Target, a DUF3316 domain-containing protein from Agarivorans: MVLFKRGVSLLLLSLCMFSQFTLAETASDSNWVLHKQRIEALLQAIEQADLTFVRNGSEHNPQQAGEHLRMKLKRAQNSWFAPDKESWTAEMFIDKLASKSSLSGKPYQIRFTNGEQVDSSIWLYQQLALYDQQQGAQ

Starting minibinder: MSLEELWKKILDDEDLSLEQLYKLGEGVLKEAKKDPEKYRFNLKVVAEEIEKVLKEKGVSDPRYEEIKKNV

Modelled complex:
Amino acid sequence: MVLFKRGVSLLLLSLCMFSQFTLAETASDSNWVLHKQRIEALLQAIEQADLTFVRNGSEHNPQQAGEHLRMKLKRAQNSWFAPDKESWTAEMFIDKLASKSSLSGKPYQIRFTNGEQVDSSIWLYQQLALYDQQQGAQ
Amino acid sequence: MSLEELWKKILDDEDLSLEQLYKLGEGVLKEAKKDPEKYRFNLKVVAEEIEKVLKEKGVSDPRYEEIKKNV
């Protein structure tokens, strides 16, 4: 009975060491992987929303908005005069690309089904906060 | 309009004139000849926008063929 109790304790220590080693490996991952996951979550939130997206006076459905912002992100990340691809955070994606015209700075907007319209940056930051909370609960 | 501003119009999905597209395309092509892998995507994007305009006008243009062959 004592041997089984000590054997279980050694197994728990091994699991703790393995979990600690796994957490260290995850913490040493590239910030770019984390940034990509947070940006992808925003793009999926856009594509799945039951909202109207408004840019430059034109209305777009969720699929059209997602396609535009995926294209805009890919094009911006490959620009010779833009920040390095690895430096793109979800916040930069919102602030520089998803929330406004790159040329004019005119805000993009979201219209809810009740007709209320807000700057897309407000809604996008709410989606980011929900994603981050969900990841912290994991 | 600078090359950066023309590229921002591309990012915003705004229409460019054919003259603006060739100005941008020539600037991107210059960089792509120095570093093809880094700029091939940008050159492809500009070539596609030029092709769209040429098809709408029903014309061909040797300048487009030069850009396209470097994609």
């Amino acid at each position: 009975m004592v041997l089984f109790k000590r054997g279980v304790s050694l197994l728990l220590l091994s699991l703790c060491m393995f979990s600690q080693f796994t957490l260290a490996e995850t913490a040493s991952d590239s910030n770019w992987v984390l940034h990509k996951q947070r940006i992808e979550a925003l793009l999926q939130a856009i594509e799945q929303a039951d909202l109207t997206f408004v840019r430059n006076g034109s209305e777009h459905n969720p699929q059209q908005a997602g396609e535009h912002l995926r294209m805009k992100l890919k094009r911006a990340q490959n620009s010779w005069f833009a920040p390095d691809k690895e430096s793109w955070t979800a916040e930069m994606f919102i602030d520089k690309l998803a929330s406004k015209s790159s040329l004019s700075g005119k805000p993009y907007q979201i219209r809810f089904t009740n007709g209320e319209q807000v700057d897309s940056s407000i809604w996008l930051y709410q989606q980011l906060a929900l994603y981050d909370q969900q990841q912290g609960a994991q | 309009m600078s090359l950066e501003e023309l590229w921002k119009k591309i990012l915003d999905d705004e229409d460019l004139s054919l003259e603006q597209l060739y100005k941008l395309g020539e600037g991107v092509l210059k960089e792509a000849k120095k570093d093809p892998e880094k700029y091939r995507f940008n050159l492809k994007v500009v070539a596609e926008e030029i092709e769209k305009v040429l098809k709408e006008k029903g014309v061909s243009d040797p300048r487009y063929e030069e850009i396209k062959k470097n994609v």

All structures and binding effects described here are computed predictions, however plausible they look, and none has been measured.

## Mutant 1: V28L

Q: Binder V28, in helix 2, rests against target W80. What does the longer side chain of V28L do?

A: It is predicted to boost binding greatly. L28 still touches target W80, which binder E4 and W7 now also reach, and binder M1 meets target L103. The extra carbon probably lets the binder fit more snugly around the tryptophan ring. This mutant becomes the baseline.

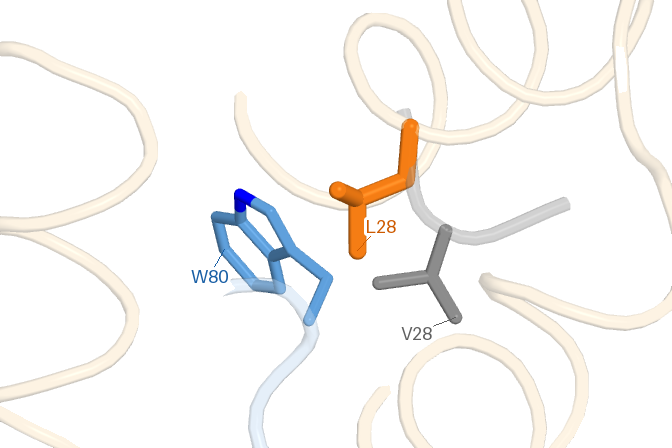
V28L beside target W80, with the old side chain gray, the new one orange and the target blue. Only one of the repeated predictions is pictured each time, with dashes for its possible hydrogen bonds; the text goes by what most predictions agree on, which may be fewer bonds.

## Mutant 2: E66R

Q: Binder E66, in helix 4, has no lasting contact with the target. How does the charge reversal E66R fare?

A: Predicted affinity is about the same, so the baseline stays. R66 makes no steady contact either, suggesting that charge matters little here.

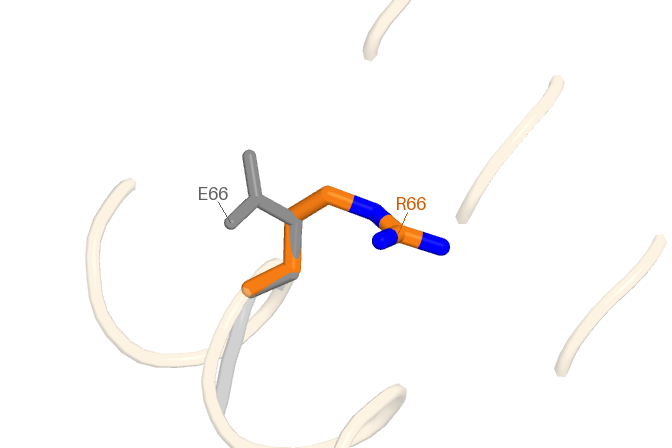
E66R, with no target residue near enough to draw.

## Mutant 3: F41H

Q: In binder helix 3, F41 lies against target K74, R75 and N78. What follows from F41H, with its smaller, more polar ring?

A: The calculation disfavors it. H41 keeps target K74 and N78 but loses R75, while the backbone of binder L11 gains a hydrogen bond to target H68. Phenylalanine may better cover the hydrocarbon stretches of the lysine and arginine.

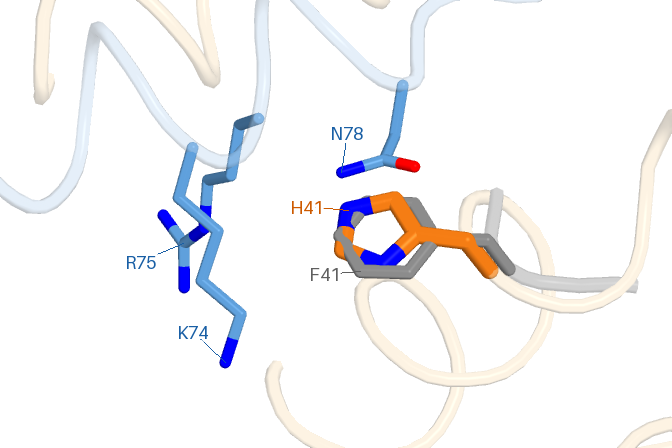
F41H with target K74, R75 and N78.

## Mutant 4: L11F

Q: Binder L11, in helix 1, nestles among target K72, R75 and A76. How does L11F compare?

A: It is expected to be a much weaker binder. F11 keeps those partners and adds target S102, but binder K8 loses that serine and binder M1 loses target L103. The rigid ring may be too bulky, displacing its neighbors.

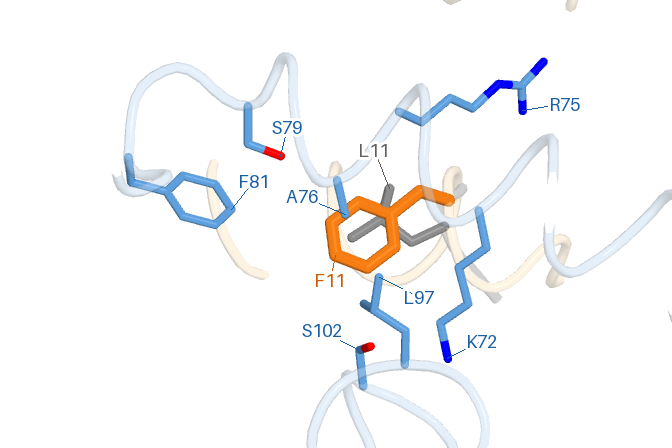
L11F among target residues including K72, R75, A76 and S102.

## Mutant 5: Y39F

Q: Binder Y39, in helix 3, touches target W80. What happens when Y39F removes its hydroxyl?

A: Predicted affinity is far lower. F39 still touches target W80, but other contacts rearrange: binder I10 and N42 gain hydrogen bonds to target R75, while the losses include binder D13's salt bridge to target R55. The hydroxyl has no evident target partner, so the contacts do not readily explain the drop.

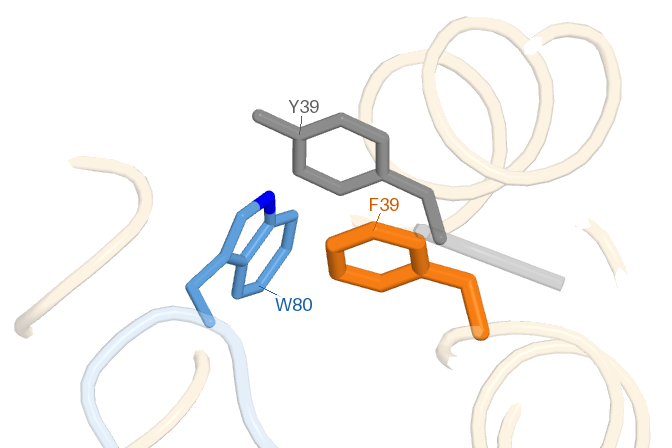
Y39F next to target W80.

## Mutant 6: D12S

Q: Binder D12, in helix 1, forms a salt bridge with target K72 and hydrogen bonds to target S101 and the backbone of S102 and L103. What does D12S do?

A: It is predicted to be very damaging. S12 only grazes target S102 and L103, although binder D13 picks up target H68 and K72. Serine, short and neutral, probably cannot link the lysine and the loop as a carboxylate does.

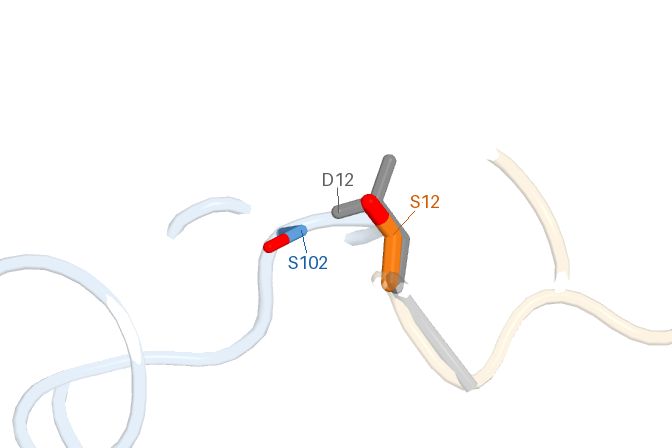
D12S near target S102, with the old binder laid onto the new pose.

## Mutant 7: D12M

Q: D12M puts a long, nonpolar side chain where the binder's aspartate meets target K72 and the S101–L103 loop. What is the result?

A: The calculation strongly disfavors it and yields no reliable placement for the mutant. Methionine presumably cannot replace either the charge or the hydrogen bonds.

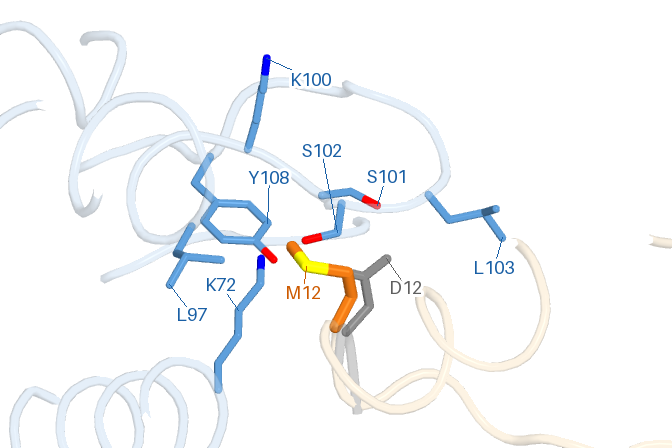
D12M laid onto the baseline pose, near target K72, S101, S102 and L103.

## Mutant 8: L11Q

Q: Binder L11 offers a nonpolar surface to target K72, R75 and A76. What if L11Q places an amide there?

A: This is predicted to diminish binding sharply. Q11 keeps target R75 and A76 and hydrogen bonds to S102, but loses K72. Binder M1, L3 and E4 also lose contacts. The new polar bond apparently cannot repay the loss of leucine's hydrophobic fit.

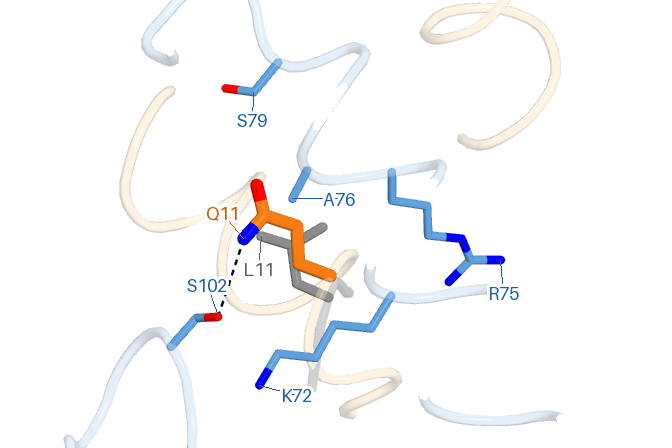
L11Q with target K72, R75, A76, S79 and S102.

## Mutant 9: W7Q

Q: Binder W7, in helix 1, lies against target R75, W80 and F81 and hydrogen bonds to S79. How does W7Q fare?

A: A far weaker binder is expected. Q7 touches target S79, W80 and F81 but lacks the hydrogen bond and the R75 contact, and binder D13 switches its salt bridge from target R55 to R75. The site probably needs a broad aromatic face.

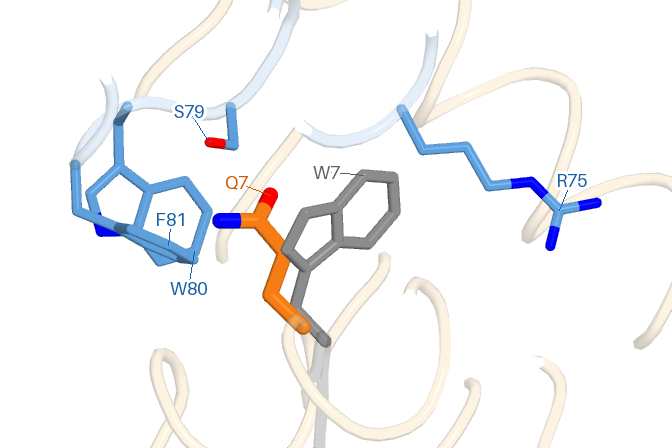
W7Q with target R75, S79, W80 and F81.

## Mutant 10: E49Q

Q: In the baseline, binder E49 of helix 3 forms a salt bridge with target R75. What does neutralizing it with E49Q do?

A: The substitution is predicted to be tolerated, with no clear change, and is not carried forward. Q49 only brushes target R75, while binder L11 gains target S102. The bridge seems to add little, as is common for charge pairs that compete with water.

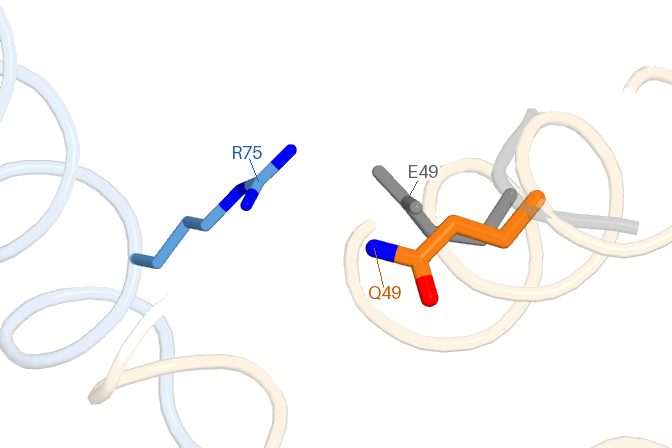
E49Q beside target R75.

## Mutant 11: D12N

Q: D12N keeps the shape of the binder aspartate that joins target K72 to the S101–L103 loop, but removes its charge. What happens?

A: Predicted affinity is much lower, and no dependable bound arrangement emerges. Asparagine cannot form the salt bridge and turns a hydrogen bond acceptor into a donor, which suggests that the carboxylate itself matters.

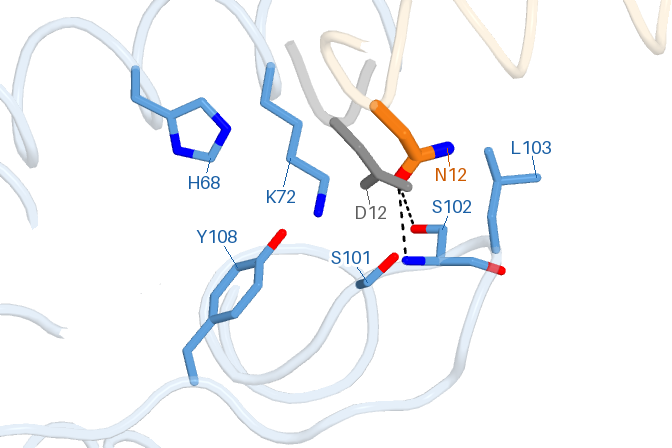
D12N among target residues including K72, S101, S102 and L103.

## Mutant 12: F41T

Q: The ring of binder F41 spans target K74, R75 and N78. How does the small, branched side chain of F41T compare?

A: It is predicted to diminish binding. T41 reaches only target N78. As with histidine, reduced coverage of the basic side chains is the likely cause.

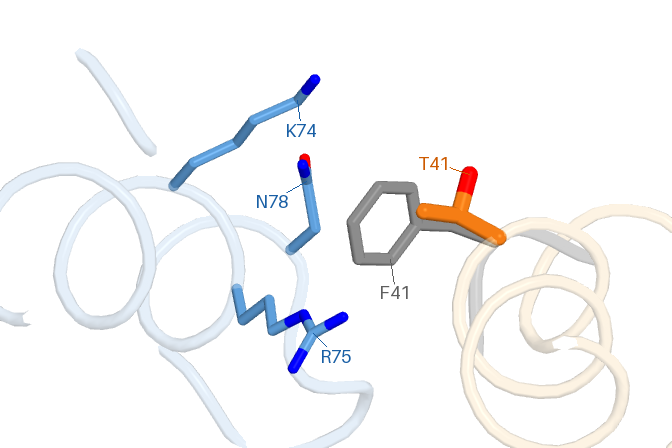
F41T with target K74, R75 and N78.

## Mutant 13: L11G

Q: L11G removes the binder side chain that sits among target K72, R75 and A76. What is the effect?

A: It is predicted to be severely damaging, and the mutant's position on the target is uncertain. Glycine probably leaves a gap at the interface and may also loosen helix 1.

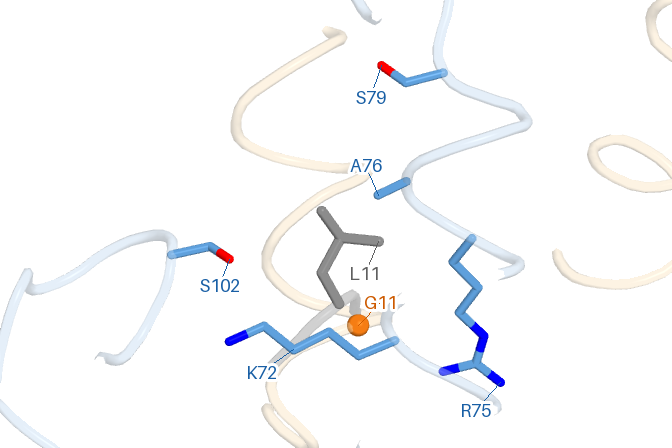
L11G with target K72, R75, A76, S79 and S102.

## Mutant 14: L28W

Q: Binder L28, carried forward from the first mutant, contacts target W80. What does enlarging it with L28W bring?

A: The calculation disfavors this heavily. W28 still meets target W80, but binder E4 no longer does, while binder W7 settles against target S79. The double ring may crowd the space around the target's tryptophan.

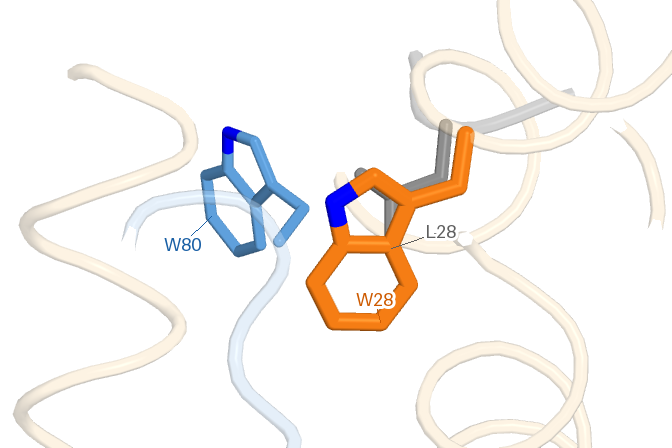
L28W beside target W80.

## Mutant 15: W7L

Q: Binder W7 contacts target R75, S79, W80 and F81. How does W7L, hydrophobic but not aromatic, perform?

A: It is expected to bind far more weakly. L7 touches target S79, W80 and F81, without the hydrogen bond or the R75 contact, and binder E4 and N42 lose target W80. Hydrophobicity alone seems insufficient here.

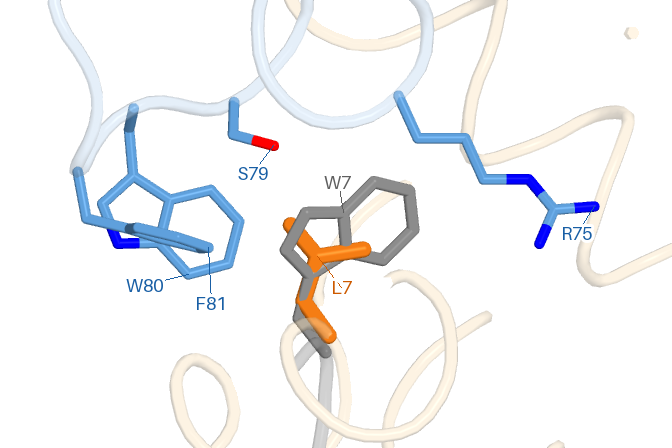
W7L with target R75, S79, W80 and F81.

## Mutant 16: L28F

Q: L28F presents a single aromatic ring to target W80 in place of the binder's leucine. What results?

A: Predicted affinity is lower, though the drop is smaller than with tryptophan. F28 retains target W80, but binder E4 and N42 lose it. The series suggests a size optimum, with valine too small and the rings too large.

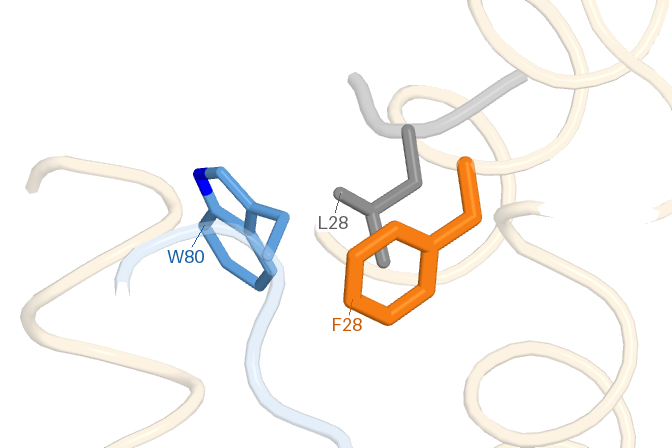
L28F beside target W80.

## Mutant 17: W7Y

Q: Binder W7 hydrogen bonds to target S79 and leans on R75, W80 and F81. What does W7Y, with its phenol ring, do?

A: It is predicted to be advantageous and joins V28L in the baseline. Y7 rests against target S79, W80 and F81 and hydrogen bonds to the backbone of R75. Binder E48 gains a salt bridge to target R75, binder N42 touches target S79, and the backbone of binder L11 bonds to target H68, although binder E4 loses target W80. Tyrosine plausibly keeps the aromatic face that glutamine and leucine lack while placing a donor more favorably.

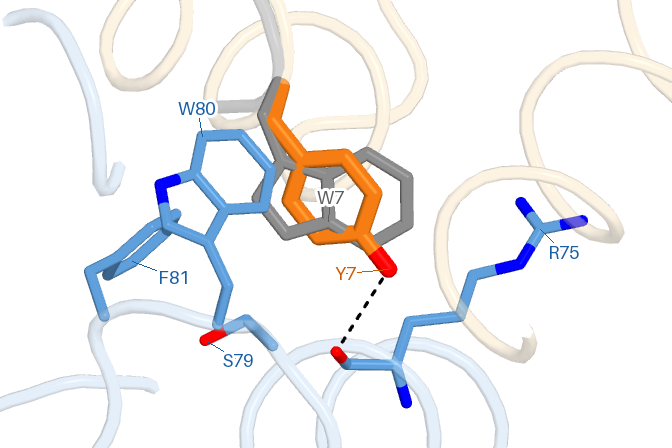
W7Y with target R75, S79, W80 and F81.

## The resulting design

The best design overall, W7Y/V28L, has far higher predicted affinity than the start and a confidently modelled interface.

Final sequence: MSLEELYKKILDDEDLSLEQLYKLGEGLLKEAKKDPEKYRFNLKVVAEEIEKVLKEKGVSDPRYEEIKKNV

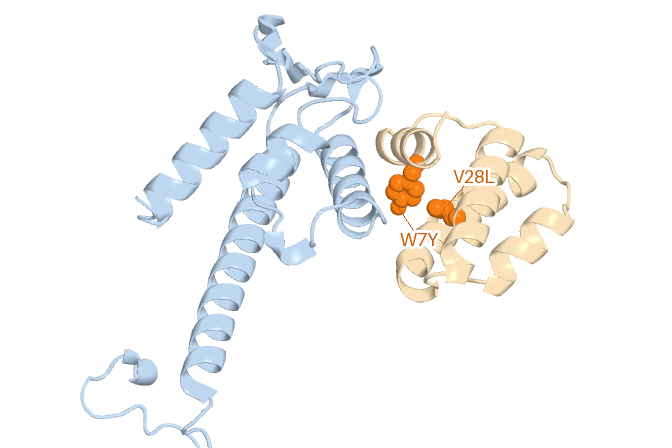
The whole final complex, with the target pale blue, the binder pale orange and the W7Y/V28L side chains as orange spheres.

The predictions favor a binder whose helix 1 supplies an aromatic hydrogen bond donor at position 7, preferably tyrosine, beside target R75 and S79–F81. On that helix they also favor leucine at 11, against target K72, R75 and A76, and aspartate at 12, linking target K72 to the S101–L103 loop. Target W80 is best served by leucine at binder position 28 and tyrosine at 39, and target K74, R75 and N78 by phenylalanine at binder position 41.

The calculation argues against neutral residues at binder position 12, nonaromatic ones at 7, and bulky, polar or absent side chains at 11. It also disfavors rings at 28, losing the hydroxyl at 39, and smaller, more polar residues at 41. The charge changes tried at 49 and 66 make little predicted difference.